Side-chain replacements in a minibinder against Legionella SdpR

The starting design is a 66-residue minibinder that lays three strands and a helix against a largely helical surface of the Legionella transcriptional repressor SdpR. All structures and binding effects described here are computed, not measured.

Target sequence: MDIKNSLKIFDTLSQETRLRVFRLLVQAGPEGLPAGAIGDELGILHNTLSFHLSHLSNAGIVTSYRQGRYVFYSANFELMRDFIAFMVQDCCSKQQVQIQQPGIRDCLVIELTDCCNSKKE

Starting binder sequence: SPFIYIGRSRDGNIVIILIIRRDGDYYILDVYFYRRRNGRLELIFDLSFRMTEEQARELLVAIRSQ

Structure prediction before any mutation:
């Protein structure tokens, strides 16, 4: 994973339809969904969805497999793992913070003033 | 106990919060992507993954080796 590939992932996900498709596939888990089910859940026309699925697949963000007569699409966890790890590298984690549920947005801002020289794990 | 990782891009404009918690035999990874604008955080999107223990270990290794 490098900066160029990370920007490609970010650019690909920076479109409303592709983001909604990807979030649905993340929620669906490793089994994924066929295109028809994705289109039905999100209210997306078949040809529009096919265009966006191709875009996601070209970036490696989704993968597909055949089961019977259907093709299932699923989120690529390994790519997203490596993307997330790249995005957080060279930044310190401040420390473990006990967060009250469900107020993660309300407890959010433990901003680091700079990317630290992290000696913490 | 949940693990919380907070990262920033080098220019400080992207903030990422990772929350890893155990849920029975699985781990849940919540990822929050924020854009920082003049001291305010705007949520761009968030993801939630259910992970096996092996996947959680692979994530932690990837974070530390980067």
């Amino acid at each position: 994973m490098d900066i160029k590939n990370s920007l490609k992932i970010f650019d690909t996900l920076s479109q409303e339809t592709r983001l909604r498709v990807f979030r649905l596939l993340v929620q669906a888990g490793p089994e994924g969904l066929p295109a028809g089910a994705i289109g039905d859940e999100l209210g997306i026309l078949h040809n529009t969805l096919s265009f966006h699925l191709s875009h996601l697949s070209n970036a490696g963000i989704v993968t597909s497999y055949r089961q019977g007569r259907y093709v299932f699409y699923s989120a690529n966890f390994e790519l997203m793992r490596d993307f997330i790890a790249f995005m957080v590298q060279d930044c310190c984690s401040k420390q473990q913070v006990q967060i009250q549920q469900p107020g993660i947005r309300d407890c959010l801002v433990i901003e680091l003033t700079d990317c630290c020289n992290s000696k913490k794990e | 106990s949940p693990f919380i990782y907070i990262g920033r891009s080098r220019d400080g404009n992207i903030v990422i919060i990772l929350i890893i918690r155990r849920d029975g035999d699985y781990y849940i990874l919540d990822v929050y992507f924020y854009r920082r604008r003049n001291g305010r955080l705007e949520l761009i999107f968030d993801l939630s993954f259910r992970m096996t223990e092996e996947q959680a270990r692979e994530l932690l290794v990837a974070i530390r080796s980067q």

The binder's first two strands meet hydrophobic target residues, including Phe10, Ile84 and Met87. On its third strand, Asp46 forms a salt bridge with target Arg23, and Phe49 rests against target Val26, Phe77 and Met80. Its helix runs past target Phe77, Arg81 and Val88. Each mutant is made from, and compared with, the best design so far, called the baseline.

Mutant 1. Binder leucine 41 and phenylalanine 49 change to arginine, and alanine 62 to glutamate. Leu41 has no steady partner, Phe49 touches target Val26, Phe77 and Met80, and Ala62 meets target Arg81. If these replacements are made, predicted binding goes down. The mutant cannot be placed reliably on the target. Putting a charge in the hydrophobic patch at position 49 is a plausible cause, though the three effects are not separated.

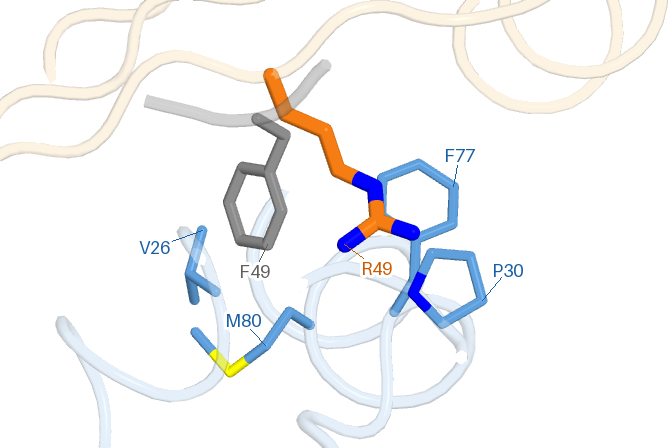
Phenylalanine 49 to arginine, with the old side chain gray, the new one orange and target Val26, Pro30, Phe77 and Met80 blue. Here and below, any dashes link polar atoms that lie close in one sampled model; the text goes by what most predictions agree on, which may be fewer bonds.

Mutant 2. Binder arginine 8 and aspartate 46 both change to tyrosine. Arg8, in a loop, grazes target Cys91, while Asp46 makes a backbone hydrogen bond and a salt bridge with target Arg23. Where both replacements are made, predicted affinity is roughly preserved, and the baseline stays. Tyr8 brushes target Asp90 through Cys92, and Tyr46 only skims Arg23. The binder shifts, and a new backbone hydrogen bond from its Arg50 to target Val26 may help offset the lost bonds.

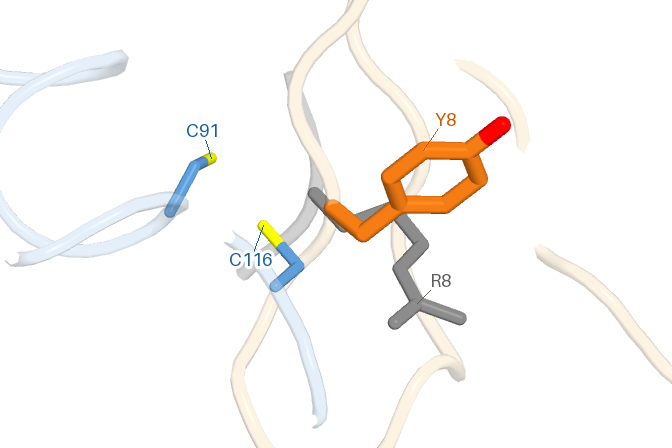
Arginine 8 to tyrosine near target Cys91 and Cys116, with the old binder laid onto the new pose.

Mutant 3. Binder isoleucine 16 changes to leucine, and leucine 43 to tyrosine. Ile16, on the first strand, touches target Met87 and Val88; Leu43, on the third, has no lasting contact. The computed result for binding is a gain over the baseline, and both replacements are carried forward. Leu16 keeps Met87, binder Leu18 picks up Val88, and Tyr43 finds no steady partner. The first strand may sit better, but neither replacement can be credited alone.

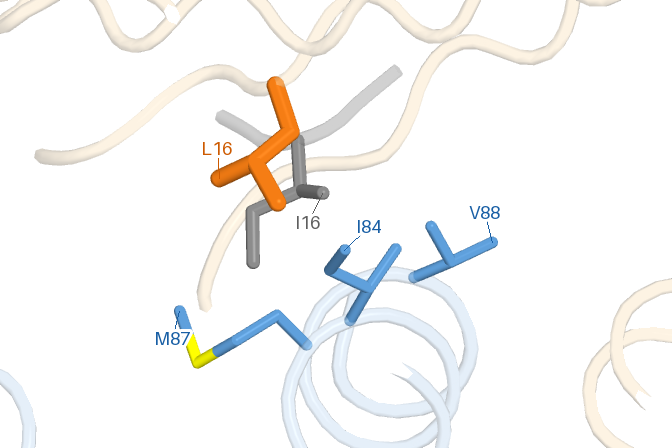
Isoleucine 16 to leucine beside target Ile84, Met87 and Val88.

Mutant 4. Binder phenylalanine 49, which here touches target Phe22, Val26, Phe77 and Met80, changes to tyrosine. Modelled binding by this mutant trails that of the baseline. The ring loses Phe22 but keeps its other partners as the binder shifts. The added hydroxyl probably suits this nonpolar patch poorly, since burying a polar group costs its hydrogen bonds to water.

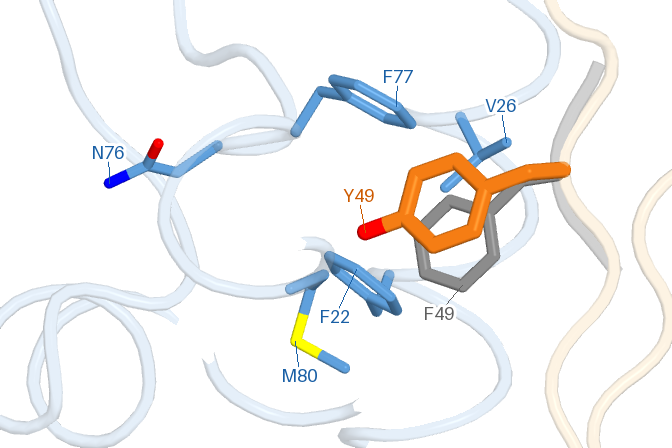
Phenylalanine 49 to tyrosine among target Phe22, Val26, Phe77 and Met80, with the old binder laid onto the new pose.

Mutant 5. Binder isoleucine 19 changes to phenylalanine, arginine 36 to tyrosine, and leucine 59 to tryptophan. The first two are strand residues without steady target contacts, while Leu59, on the helix, touches target Arg81. In terms of predicted binding, the set is an improvement, and all three are carried forward. Trp59 spans target Phe77, Met80 and Arg81, Phe19 reaches target Ile104 and Cys107, and Tyr36 has no regular partner. The larger rings at 19 and 59 likely cover more nonpolar surface, although this mutant does not separate the contributions.

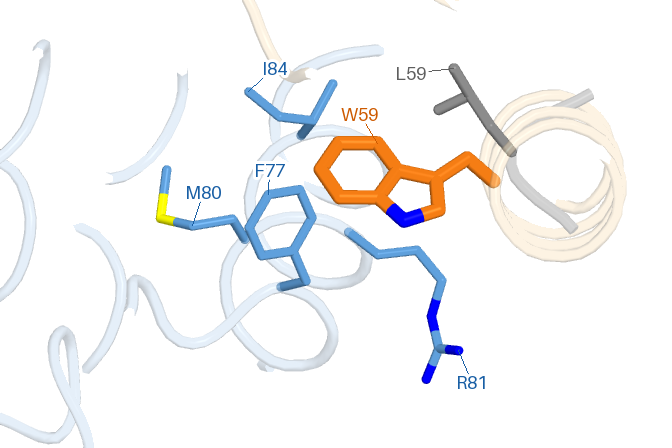
Leucine 59 to tryptophan beside target Phe77, Met80, Arg81 and Ile84.

Mutant 6. Binder isoleucine 4, a loop residue lying against target Cys107, Leu108 and Val109, changes to glutamate. With this replacement, predicted binding goes up, and Glu4 joins the baseline. The binder shifts, and Glu4 lies against target Ile99 instead. No salt bridge appears, and the contacts do not explain the gain.

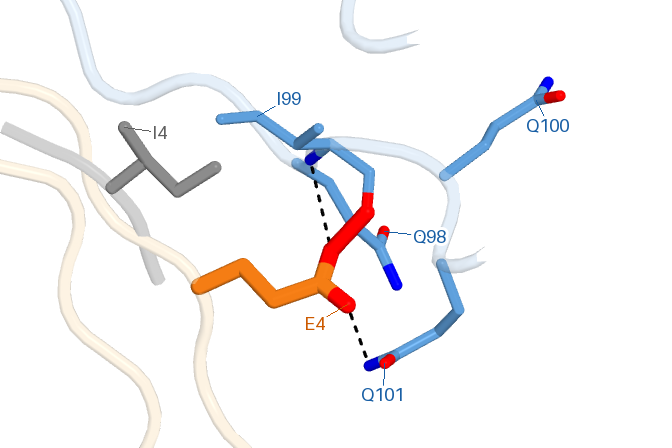
Isoleucine 4 to glutamate near target Gln98, Ile99, Gln100 and Gln101, with the old binder laid onto the new pose.

Mutant 7. Binder tryptophan 59, now touching target Phe77, Met80, Arg81 and Ile84, changes back to leucine. Where this replacement is made, computed affinity falls sharply. Leu59 reaches only Arg81, and binder Ser48 loses its backbone hydrogen bond with target Gln27. With position 59 isolated, the result suggests that the broad indole ring covers a surface leucine cannot span.

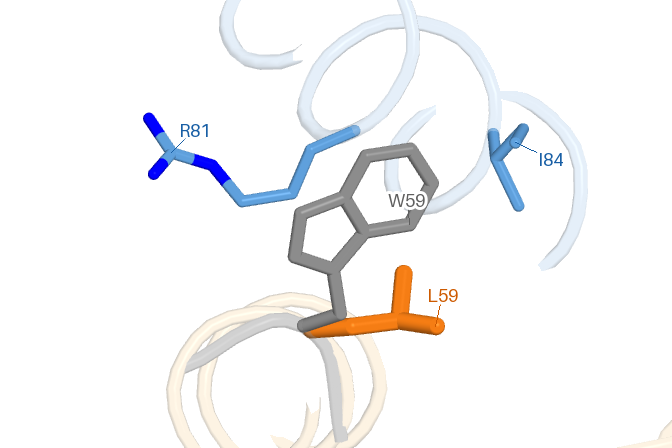
Tryptophan 59 to leucine beside target Arg81 and Ile84, with the old binder laid onto the new pose.

Mutant 8. Binder serine 9 changes to methionine, phenylalanine 45 to isoleucine, and aspartate 46 to tyrosine. Ser9, in a loop, grazes target Met87; on the third strand, Phe45 touches target Leu19 and Asp46 bonds with target Arg23. The predicted result for binding is a large loss relative to the baseline. Met9 has no steady partner, Ile45 touches Leu19 and Arg23, and Tyr46 gives up the salt bridge and hydrogen bond. Because Tyr46 is tolerated in mutant 2, those lost bonds may not be the whole cause.

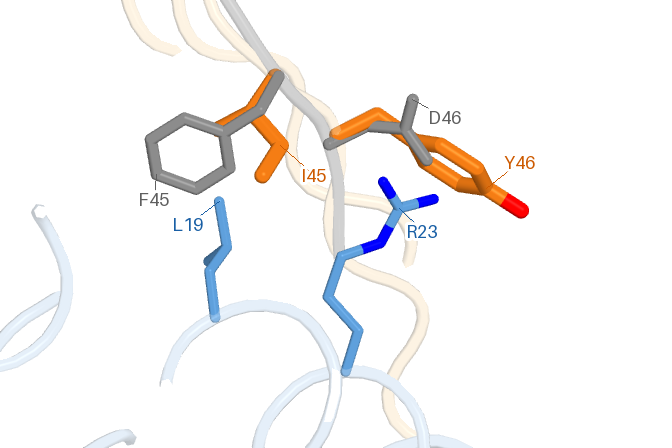
Aspartate 46 to tyrosine and phenylalanine 45 to isoleucine near target Leu19 and Arg23, with the old binder laid onto the new pose.

Mutant 9. Binder phenylalanine 49, seated on target Val26, Phe77 and Met80, changes to isoleucine. Predicted binding by this mutant falls far behind that of the baseline, and no dependable bound arrangement emerges. Taken with the tyrosine mutant, this suggests that the patch prefers a side chain that is both aromatic and wholly nonpolar.

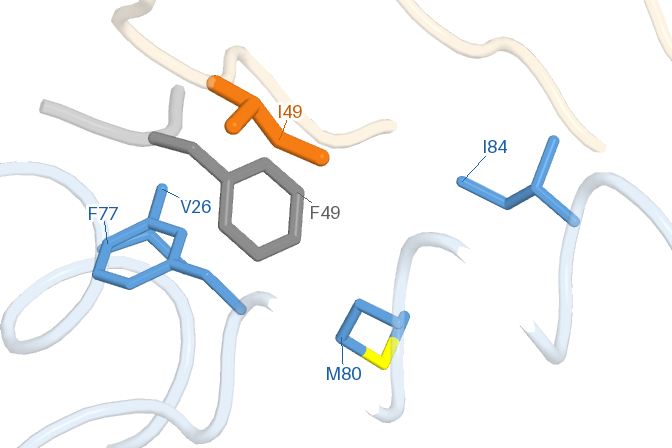
Phenylalanine 49 to isoleucine with target Val26, Phe77, Met80 and Ile84.

Mutant 10. Binder tyrosine 36, on the second strand and without a steady target contact, changes back to arginine. In terms of computed binding, this is a step backward from the baseline. The binder shifts, but Arg36 also lacks a regular partner, so the contacts leave the loss unexplained.

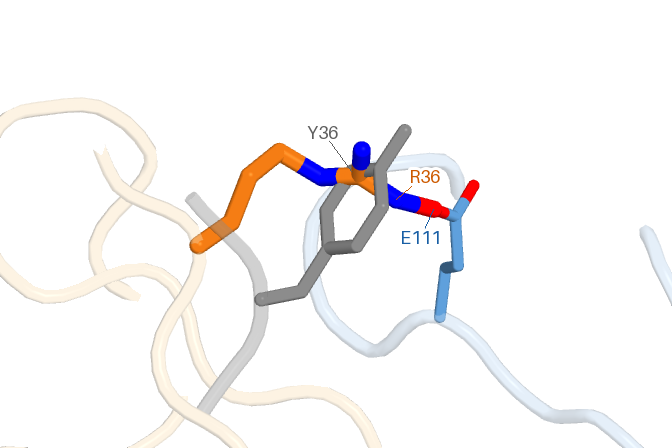
Tyrosine 36 to arginine with target Glu111.

Mutant 11. Binder leucine 18, on the first strand and only lightly touching target Ile84 and Val88, changes to alanine. If this replacement is made, predicted binding goes down steeply. The mutant's position on the target is uncertain. Leu18 may support the binder's own packing beneath the interface, where alanine would leave a gap.

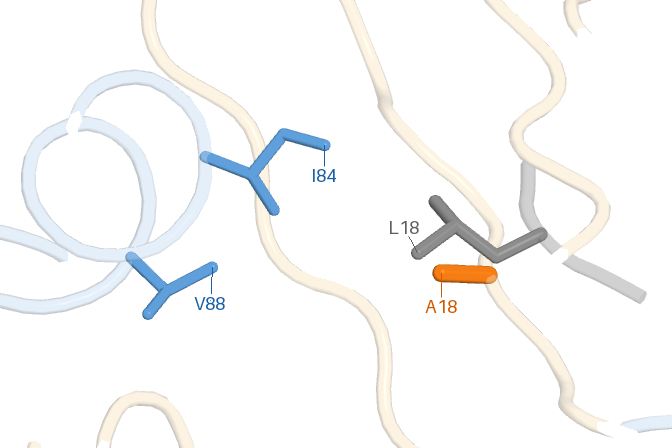
Leucine 18 to alanine with target Ile84 and Val88.

Mutant 12. Binder phenylalanine 33 changes to valine, glutamine 55 to tryptophan, and glutamine 66 to tyrosine. Phe33, on the second strand, meets target Phe10 and Phe83; helical Gln55 touches target Pro30, and terminal Gln66 grazes target Gln89. Where all three are made, modelled affinity drops greatly, and the complex cannot be modelled with confidence. Losing the aromatic contacts of Phe33 could be responsible, as could either bulky new ring.

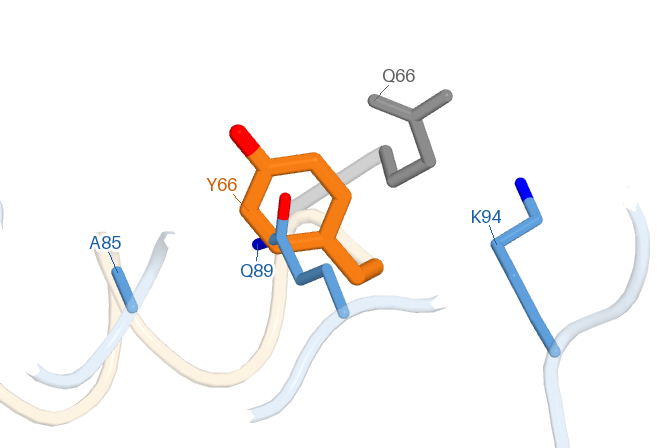
Glutamine 66 to tyrosine near target Ala85, Gln89 and Lys94, with the mutant laid onto the earlier design's pose.

Mutant 13. Binder arginine 64, a helix residue with no steady target contact in this baseline, changes to asparagine. The computed result for binding is a large loss. Asn64 likewise has no partner, but the binder shifts and its Trp59 loses target Phe77 and Met80. Asparagine favors helices less than arginine does, so it may unsettle the helix that presents Trp59.

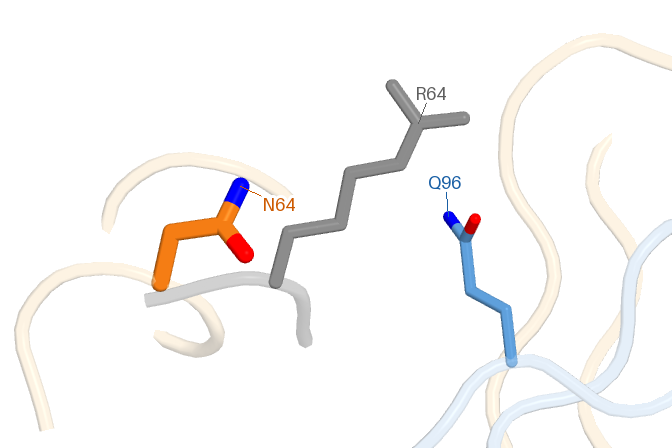
Arginine 64 to asparagine with target Gln96.

Mutant 14. Binder aspartate 11, a loop residue with no lasting target contact, changes to leucine. Predicted binding by this mutant surpasses that of the baseline, and Leu11 is carried forward. It nestles against target Ile3, Leu7, Phe10 and Met87, while binder Phe45 also reaches Phe10. Leucine probably extends the interface onto a hydrophobic patch that a carboxylate cannot use.

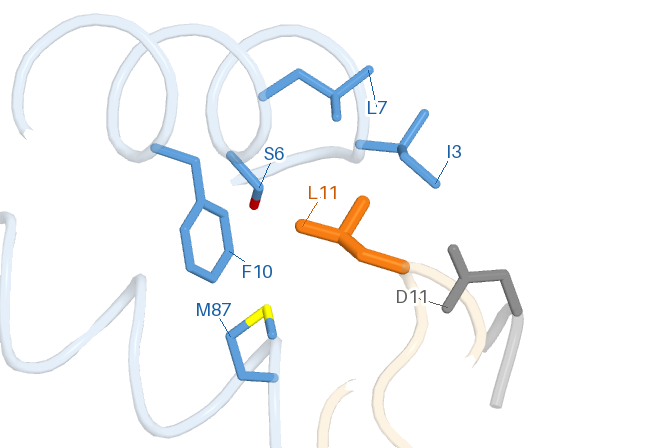
Aspartate 11 to leucine among target Ile3, Leu7, Phe10 and Met87, with the old binder laid onto the new pose.

Mutant 15. Binder tryptophan 59, touching target Phe77, Met80 and Arg81, changes to leucine, this time with Leu11 present. In terms of predicted binding, this is a step back from the baseline. Leu59 again keeps only Arg81. Binder Met51 and Gln55 move onto target Phe77, but apparently do not make up for the missing ring.

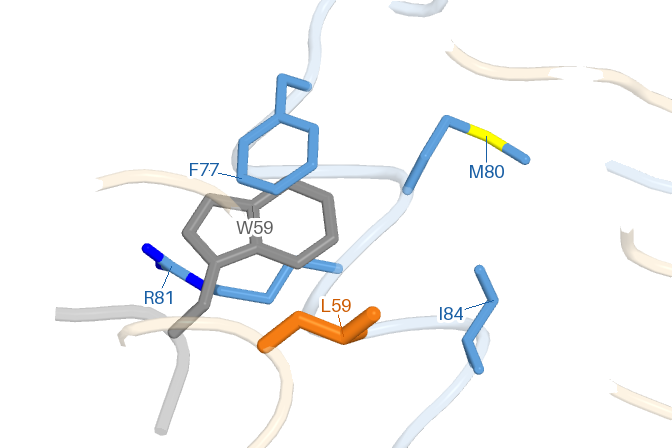
Tryptophan 59 to leucine beside target Phe77, Met80, Arg81 and Ile84.

Mutant 16. Binder proline 2 changes to glutamate, and phenylalanine 3 to isoleucine. These loop residues brush target Val109 and Val97, respectively. With both replacements, predicted binding stays about level, and the baseline is retained. Neither new side chain holds a steady contact, suggesting that these positions add little to the interface.

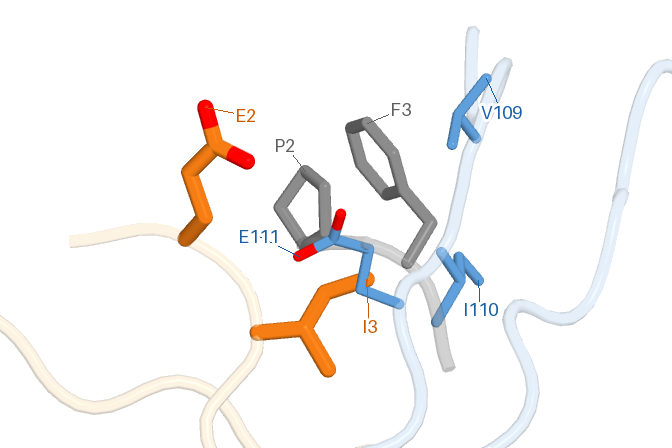
Phenylalanine 3 to isoleucine and proline 2 to glutamate near target Val109, Ile110 and Glu111, with the old binder laid onto the new pose.

The best design overall is mutant 14, which is predicted to bind far better than the start. It carries Glu4, Leu11, Leu16, Phe19, Tyr36, Tyr43 and Trp59.

Final binder sequence: SPFEYIGRSRLGNIVLILFIRRDGDYYILDVYFYRYRNGRLEYIFDLSFRMTEEQAREWLVAIRSQ

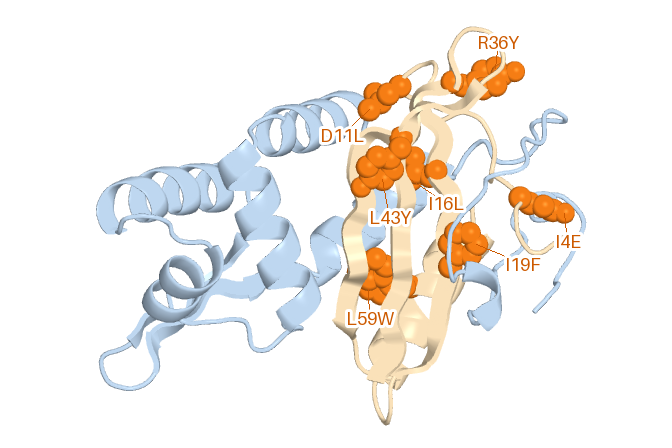
The whole final complex, with the target pale blue, the binder pale orange and side chains that differ from the start as orange spheres.

Against this target, the predictions favor broad hydrophobic coverage of the helices. The patch around target Phe77 and Met80 is best served by phenylalanine at binder position 49 and tryptophan at 59. The patch around target Phe10 favors a nonpolar residue such as leucine at 11, alongside binder Phe33 and Phe45. The binder's third strand adds polar contacts: Ser48 and Arg50 form backbone hydrogen bonds with target Gln27 and Val26, and Asp46 pairs with target Arg23, though that pairing is not shown to be essential.

The predictions also favor keeping binder Glu4, Leu18, Tyr36 and Arg64, whose value is not evident from their own target contacts. They disfavor a polar or non-aromatic side chain at 49, a smaller one at 18 or 59, and asparagine at helix position 64, so a residue that hardly meets the target should not be assumed free to change.